The target was the ferrous iron transporter FeoA-like domain-containing protein from Aeropyrum sp.

Target sequence: MGRYGLTIMPLSVARAGSVNVTIREVKVDDELKFRLYYMGLFPGASIRIIRNDGFSPVIVEVQESLIAISRDTADSILVEVEEMW

Starting antibody Fv, numbered sequentially along each chain: VH: EVKLEESGGGLVQPGGSMKLSCAASGFPFSNTPMDWVRQSPEKGLEWVAEIRPKSKNYATNYAESVKGRFTISRDDSRSVVYLQMNNLKPEDTGIYYCTGSSFLYWGQGTTLTVSS VL: DIVLTQSPASLAVSLGQRATISCRASESLLYDDINKLNWFQQKAGQPPKFLIYAASHLYSGVPARFSGSGSGTDFSLIIHPVEEDDTAVYFCQQTLELPVTFGGGTKLEIK

The predicted pose of the binder on its target:
């Protein structure tokens, strides 16, 4: 029995070190969405969670860049996380 | 606008074969896991199969009840996912939904009836 | 396999009142502080529609009168106030492990 599934969650609750995190939807106003997309944070993009302490901005790595994402914005970004046992 | 459109369902005799197709648009299909879920009055909603994107080597998983008889596949250049169904049984009867992006998106479904 | 048991099988609720639908999992769905439980709505003749993910988070476009609660093995979908448009069957789903499984459904009718 494998505990190995794909789970949807807000970026704001995704843990640092999570394996295979993919952006699925970005549900913010169009201006912010465009800026996020420009920085590489668009549906289908793979990211790595560098820091998420639950209180501070979420730090993610996309490609070669580190990006700080506010808690409110992270609540509106839907990610898919692959869990491994 | 996300669209998933299934086709290929119909009436088939037990032991027969059928291939379902699902045409997808409006999302980054080639980076997206795709699934088939079926629905019947007897068993409700039942997950059937998944296929992961190329970045996951197109890994597949199947419900035990269909393993060895069904094959899920995808064509990323055409944005289509398939379900080849062999040695069909009456209990395979139901509405087959194409679903994507970890069940966020669903097609309208195509009906398979396995009966003499 | 993780079994999801929904109750009641059906309920009738007066317009404007509160509907509560339960889902119980045979194993805890809590992993890394995330409950791997989703809720779907299915209206007659339509596919399921995604409502709630991670037990309590509303999917975009879902009215605020929908909410989800619970943790571990016991979960609830709450609709308040109930509207005519809410007539549907509601399903819970777990994504903690394969096979992905669904609850048996709860039919909501408006009196």
């Amino acid at each position: 029995m494998g505990r190995y599934g794909l789970t949807i969650m807000p970026l704001s609750v995704a843990r640092a070190g999570s394996v295979n995190v993919t952006i699925r939807e970005v549900k913010v106003d169009d201006e912010l969405k465009f800026r996020l997309y420009y920085m590489g944070l668009f549906p289908g993009a793979s990211i790595r969670i560098i820091r998420n302490d639950g209180f501070s901005p979420v730090i993610v790595e996309v490609q070669e860049s580190l990006i700080a994402i506010s808690r409110d914005t992270a609540d509106s970004i839907l990610v898919e996380v692959e869990e491994m046992w | 606008e996300v669209k998933l459109e299934e086709s290929g369902g119909g009436l088939v005799q037990p032991g027969g074969s059928m291939k379902l197709s699902c045409a997808a648009s409006g999302f980054p299909f080639s980076n997206t896991p795709m699934d088939w879920v079926r629905q019947s009055p007897e068993k409700g909603l039942e997950w059937v199969a998944e296929i992961r994107p190329k970045s996951k080597n197109y890994a597949t998983n199947y419900a035990e009840s269909v393993k060895g008889r069904f094959t899920i596949s995808r064509d990323d250049s055409r944005s289509v996912v398939y379900l080849q169904m062999n040695n069909l049984k009456p209990e395979d009867t139901g509405i087959y939904y194409c679903t994507g992006s970890s069940f966020l998106y669903w097609g309208q479904g195509t009906t398979l009836t396995v009966s003499s | 396999d993780i079994v999801l048991t929904q109750s009641p099988a059906s309920l009738a609720v007066s317009l404007g009142q509160r509907a509560t639908i339960s889902c119980r999992a045979s194993e805890s769905l809590l992993y890394d502080d995330i409950n791997k439980l989703n809720w779907f709505q299915q209206k007659a003749g339509q596919p399921p529609k995604f409502l709630i993910y991670a037990a309590s988070h509303l999917y975009s476009g879902v009215p605020a009168r929908f909410s989800g609660s619970g943790s571990g093995t016991d979960f609830s979908l709450i609709i308040h106030p109930v509207e005519e448009d809410d007539t549907a069957v509601y399903f819970c789903q777990q994504t903690l492990e394969l096979p992905v499984t669904f609850g048996g459904g709860t039919k909501l009718e408006i009196k």

All structures and binding outcomes described here came from computation, and none was measured.

## Round 1

VH Y105N + VL Y31I + VL D33Q left predicted affinity about level, and the starting design remained the baseline. VH position 105, in CDR-H3, lost its hydrogen bond to target E25. In CDR-L1, position 31 traded packing on target E83 for W85, while position 33 made no steady contact in either form. VH P28 also reached target G44, so gains may have offset losses.

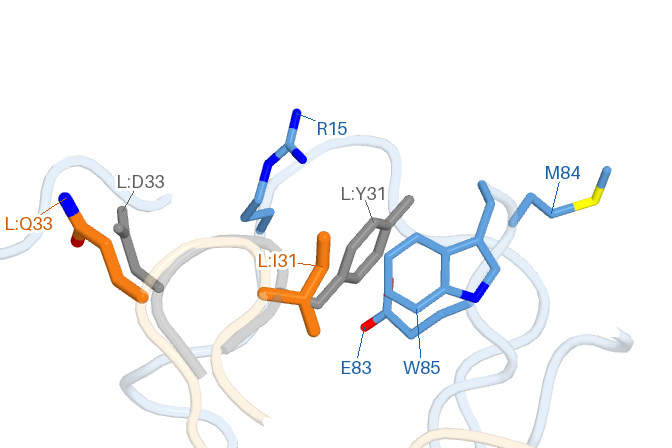
VL Y31I + D33Q near target R15, E83, M84 and W85, with old side chains gray, new ones orange and target residues blue. Here and below, any dashes link polar atoms that lie close in one sampled model; the text counts only contacts that most of the models share.

## Round 2

VH L104Y + VL L98D came out far behind in the prediction. VH L104, in CDR-H3, had packed against target E25 and L78, whereas VL L98 only grazed the target's N-terminus. The variant could not be placed reliably on the target. Tyrosine may have been too bulky, or the new charge unwelcome.

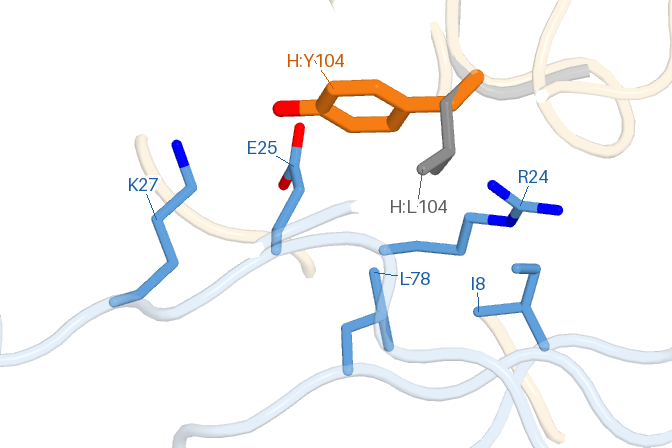
VH L104Y, overlaid on the earlier pose, with target I8, R24, E25, K27 and L78.

## Round 3

VH P33I + VL Y53W was predicted to be severely damaging, and no dependable complex emerged. VH P33, in CDR-H1, had rested on target L6 and E80, and the framework residue VL Y53 had covered target I8, M9, P10 and L78. That nonpolar patch suits an aromatic ring but may lack room for tryptophan. Losing proline could also have loosened CDR-H1.

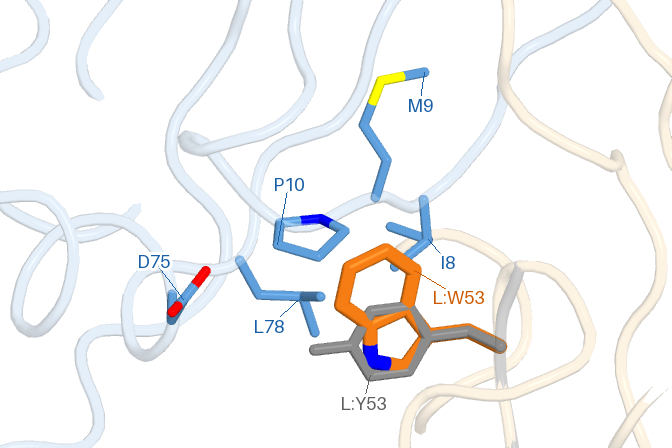
VL Y53W, overlaid on the earlier pose, with target I8, M9, P10, D75 and L78.

## Round 4

Predicted affinity fell with VL I34F + VL T95N + VL L96I. In CDR-L1, F34 kept isoleucine's packing on target M9 and V13 and added T7. In CDR-L3, N95 lost threonine's hydrogen bonds to target T7, and position 96 stayed peripheral. CDR-H3 gained hydrogen bonds to target R24 and L6 but let go of E25. The new contacts apparently did not repay the lost ones.

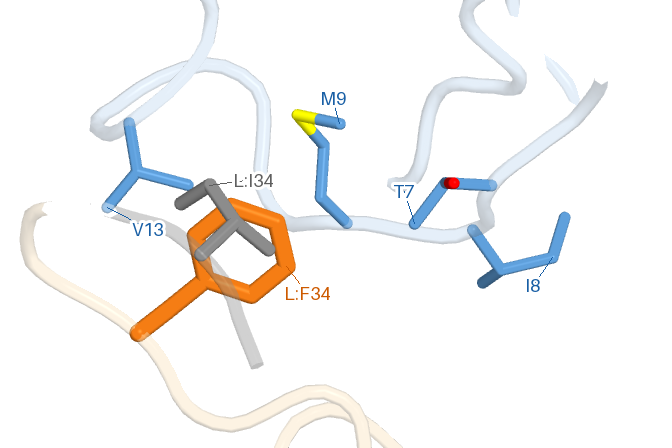
VL I34F beside target T7, I8, M9 and V13.

## Round 5

VH N31L + VH R52V + VL D32E scored far below the baseline, with no trustworthy binding mode. VH N31 had bonded to target R24 through its backbone, which leucine could in principle still do. VH R52, in CDR-H2, had packed on target L6 and formed a salt bridge with E82, which valine cannot. VL D32E preserved a negative charge that had sat near target E83.

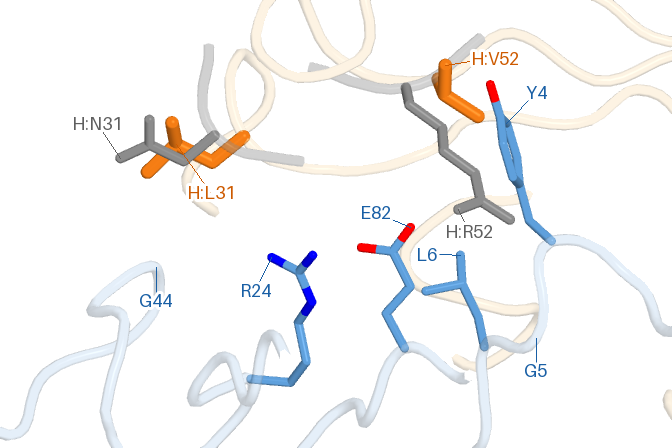
VH R52V + N31L with target Y4, G5, L6, R24, G44 and E82.

## Round 6

VH T32S + VL D32N was computed to be favorable and became the baseline. In CDR-H1, serine formed a hydrogen bond to target R24, which threonine had only brushed. In CDR-L1, asparagine eased away from target R15 but removed the negative charge beside E83. Either the new bond or the relieved repulsion could explain the gain, which came despite VL T95 losing its backbone bond to target T7.

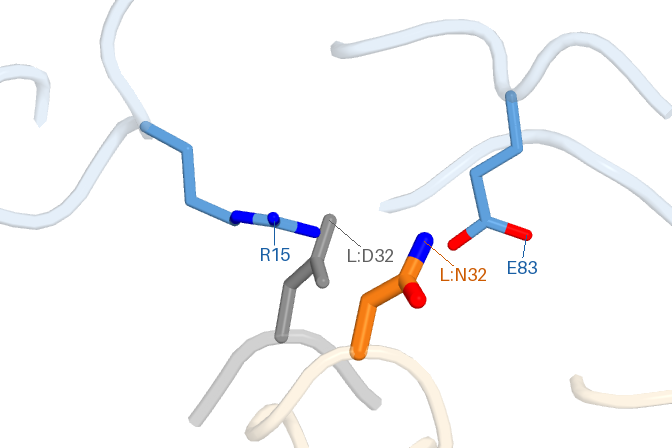
VL D32N with target R15 and E83.

## Round 7

VH Y105S + VL Y59P came out behind in the prediction. Both tyrosines had hydrogen-bonded to target E25, and neither replacement did. Packing on target L78 also faded, both at VL position 59 in CDR-L2 and at VH L104. Since losing VH Y105 had been tolerated in round 1, VL Y59 may be the more important partner.

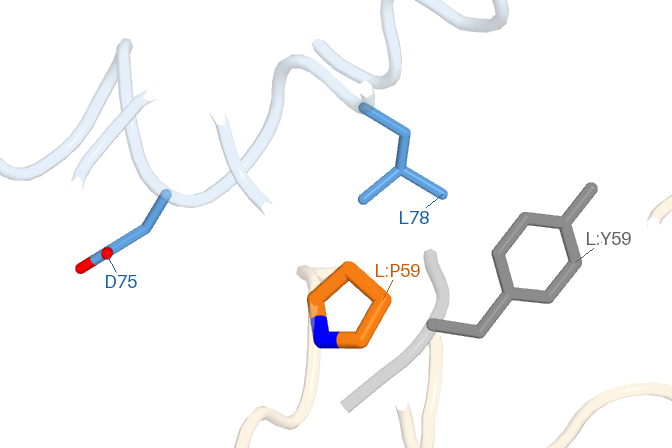
VL Y59P near target D75 and L78, with the old binder overlaid on the new pose.

## Round 8

With VH R52S + VL Y59A, predicted affinity fell sharply and the pose became uncertain. In the baseline, VH R52 bonded to the backbone of target Y4 and lay against L6, while VL Y59 engaged target E25 and L78. Such short replacements probably could not reach either site.

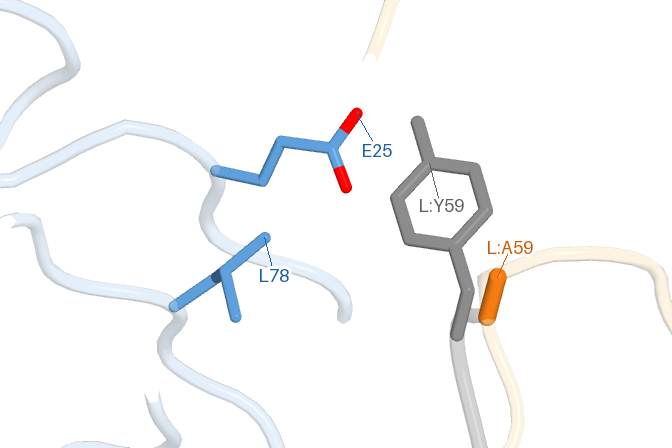
VL Y59A with target E25 and L78.

## Round 9

VH R52M + VL Y59N was likewise computed to be highly unfavorable, again without a credible pose. Methionine keeps much of arginine's length but cannot donate its hydrogen bond to target Y4. Asparagine is polar but has no ring to lay against target L78. Preserving only part of each residue's chemistry seemed insufficient, at least in combination.

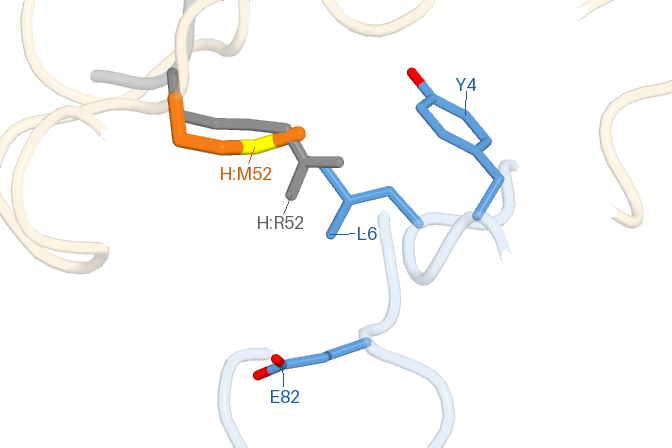
VH R52M with target Y4, L6 and E82.

## Round 10

VH R52Y + VL Y53D scored far below the baseline, and the model settled on no convincing complex. Tyrosine removed the positive charge at VH position 52. Aspartate put a charge where the VL ring had covered target I8, M9, P10 and L78, and burying it there would probably be costly.

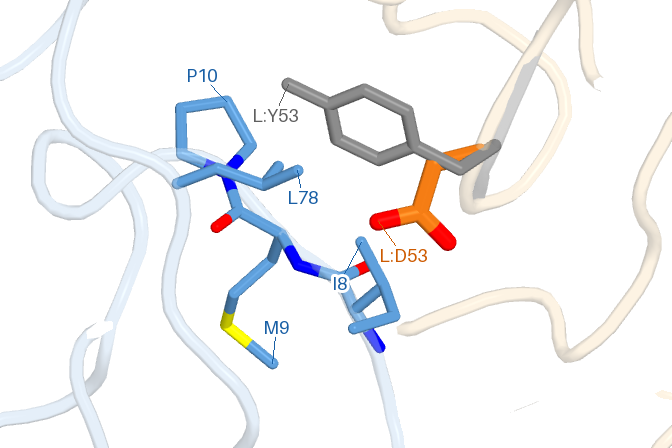
VL Y53D, overlaid on the earlier pose, with target I8, M9, P10 and L78.

## Round 11

The prediction put VH S32R + VL Y53G far behind. VH S32 had hydrogen-bonded to target R24, and arginine risked repelling that residue. Glycine left no side chain for the nonpolar patch around target M9 and P10. Both explanations are plausible, but the pose was too uncertain to distinguish them.

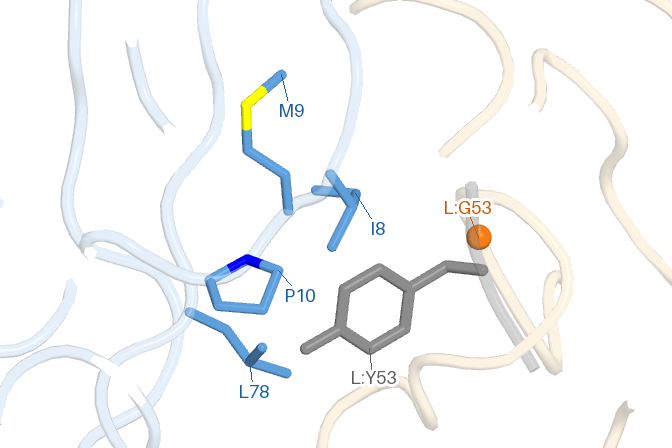
VL Y53G with target I8, M9, P10 and L78.

## Round 12

VL I34Y + VL K36Y was predicted to be very damaging, although the complex held together. Y34 kept the packing on target M9 and added V13. Y36 still touched target T7 and E83, but lost lysine's hydrogen bond to T7 and replaced the salt bridge to E83 with a neutral hydrogen bond. The lost charge, or crowding from two rings in CDR-L1, may have been responsible.

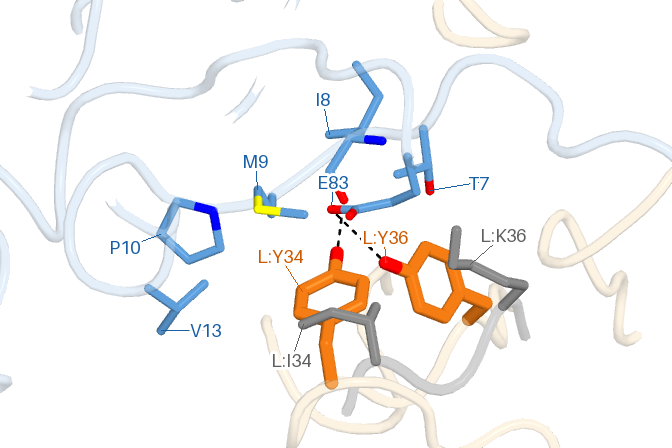
VL I34Y + K36Y with target T7, I8, M9, P10, V13 and E83.

## Round 13

Predicted affinity dropped with VH S102A + VL I34L. In CDR-H3, alanine still packed on target I8 but lacked the hydroxyl that had bonded to E80. VL L34 retained target M9 and added V13, and VL E97 picked up target G2. The missing hydrogen bond was the most visible cost, though it was not tested alone.

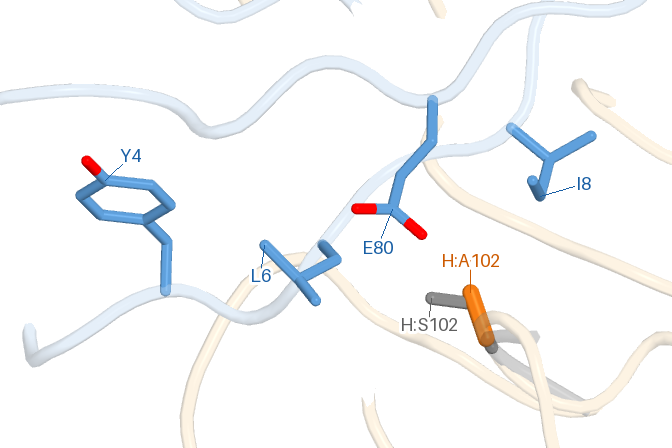
VH S102A with target Y4, L6, I8 and E80.

## Round 14

VH K56R + VL H57Y came out ahead in the prediction and was carried forward. In CDR-H2, arginine kept lysine's hydrogen bond to target N20 and salt bridge to E82, while its packing shifted from E82 to N20. In CDR-L2, tyrosine lay on target P10, as histidine had. Aromatic rings stack well on proline, but such similar contacts did not clearly explain the gain.

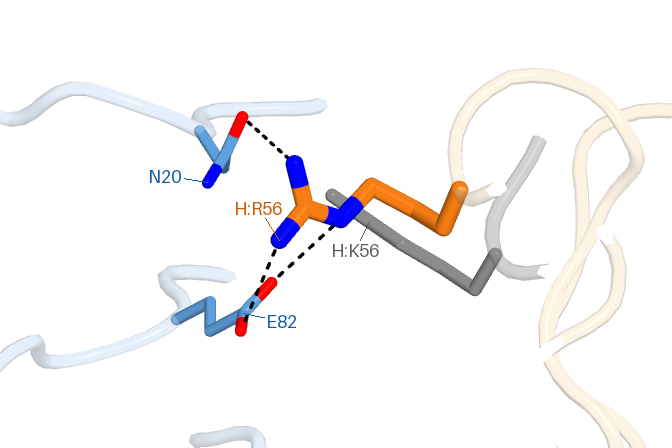
VH K56R with target N20 and E82.

## Round 15

VH P33L + VH L104D scored far below the new baseline and yielded no reliable pose. VH L104 had nestled among target I8, R24, E25 and L78, where aspartate would probably lose nonpolar contact and repel E25. P33L also removed the compact ring that had rested on target L6 and E80.

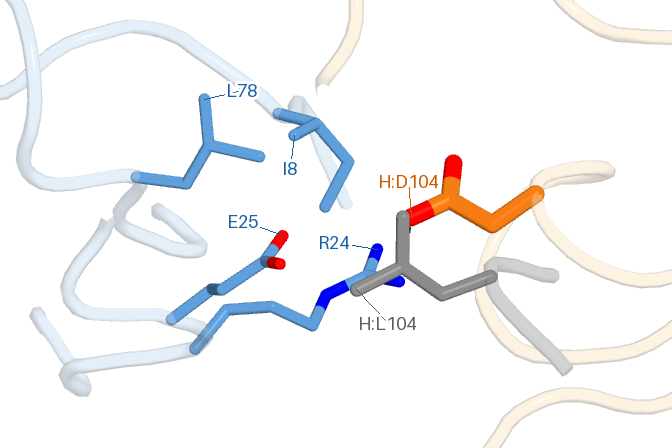
VH L104D with target I8, R24, E25 and L78.

## Round 16

Predicted affinity rose with VH S102T + VL I34V + VL E97Y, which became the baseline. VH T102 kept the hydrogen bond to target E80 and the packing on I8, and also reached L6, consistent with its extra methyl group. The smaller VL V34 still covered target M9 and V13. In CDR-L3, the previously peripheral position 97 now packed on target Y4. VL Y31 engaged Y4 too, and VL F50 met target I8. The benefit may have been spread across these contacts.

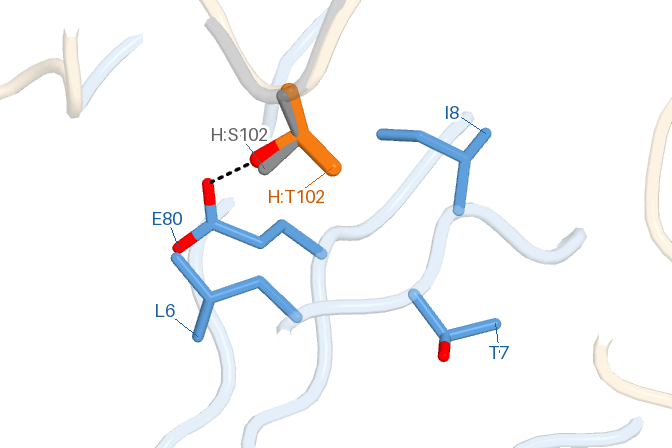
VH S102T with target L6, T7, I8 and E80.

## Round 17

VH N31I + VH L104K was computed to be unfavorable. I31 kept the backbone bond to target R24 and added packing on P43. K104 gained a salt bridge to target E25 but lost contact with I8. Several neighboring contacts also disappeared, including those from VH S32 to target R24 and from VL Y59 to target L78. A new charge pair apparently could not make up for them.

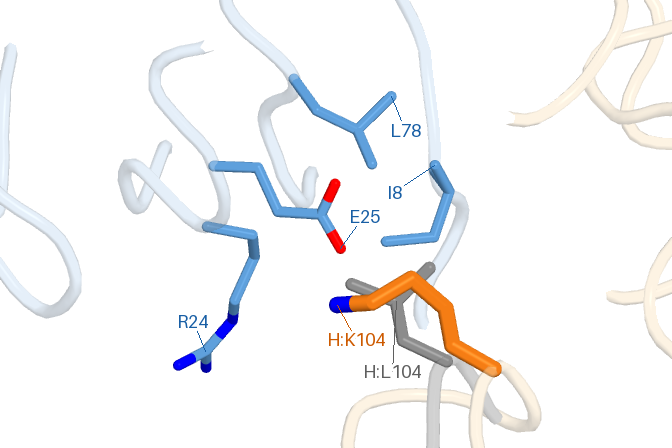
VH L104K with target I8, R24, E25 and L78.

## Round 18

VH P33L + VL Y31W came out far behind in the prediction. VH L33 touched target L6 but no longer E80. VL W31 stayed on target E83 but lost the packing and hydrogen bond to Y4, plausibly because tryptophan differs in shape and lacks the hydroxyl. VH R56 also released target N20, and VL F50 left target I8, suggesting a wider disturbance.

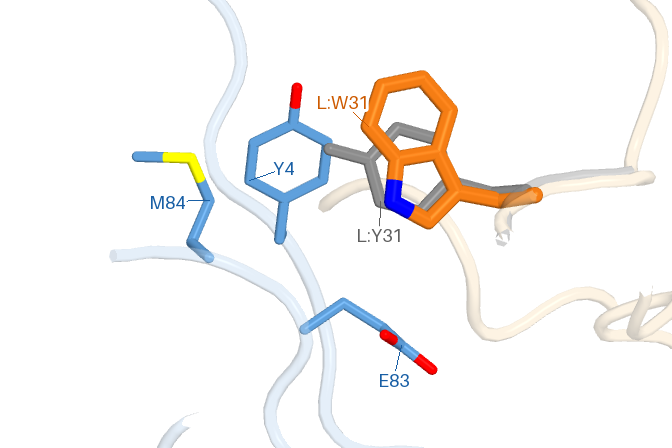
VL Y31W with target Y4, E83 and M84.

## What the predictions favor

The round 16 design was the best overall, with a confidently modelled interface and predicted affinity far above the start. It carried VH T32S + K56R + S102T and VL D32N + I34V + H57Y + E97Y.

Final sequence: VH: EVKLEESGGGLVQPGGSMKLSCAASGFPFSNSPMDWVRQSPEKGLEWVAEIRPKSRNYATNYAESVKGRFTISRDDSRSVVYLQMNNLKPEDTGIYYCTGSTFLYWGQGTTLTVSS VL: DIVLTQSPASLAVSLGQRATISCRASESLLYNDVNKLNWFQQKAGQPPKFLIYAASYLYSGVPARFSGSGSGTDFSLIIHPVEEDDTAVYFCQQTLYLPVTFGGGTKLEIK

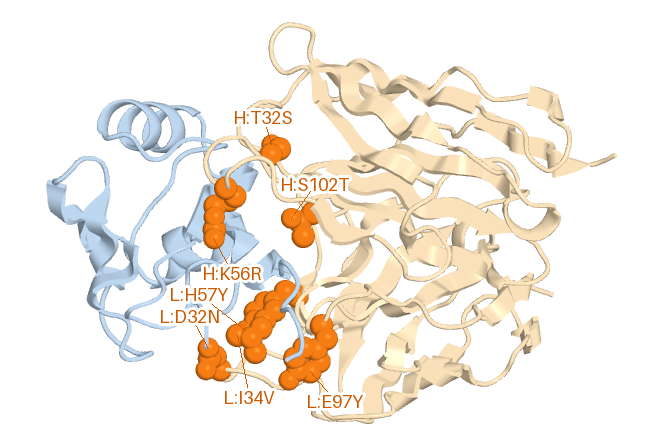
The final complex, with the target pale blue, the binder pale orange and side chains that differ from the start as orange spheres.

Because substitutions were always combined, preferences at single positions are inferences. The predictions favor well-fitted nonpolar cover for target L6, I8, M9, P10, V13 and L78. That means proline at VH 33, leucine at VH 104, tyrosine at VL 53 and 57, and compact valine at VL 34. Tyrosines at VL 31 and 97 extend the cover to target Y4.

Around this core, they favor arginines at VH 52 and 56 for target E82, and lysine at VL 36 with neutral asparagine at VL 32 for target E83. Hydroxyls suit the other polar sites: serine at VH 32 for target R24, threonine at VH 102 for E80, threonine at VL 95 for T7, and tyrosine at VL 59 for E25.

The changes to avoid are charges on the nonpolar patch, bulkier residues in occupied sites, and loss of those salt bridges or hydroxyls. Every variant that replaced VH P33, R52 or L104, or VL Y53 or Y59, came out behind in the prediction.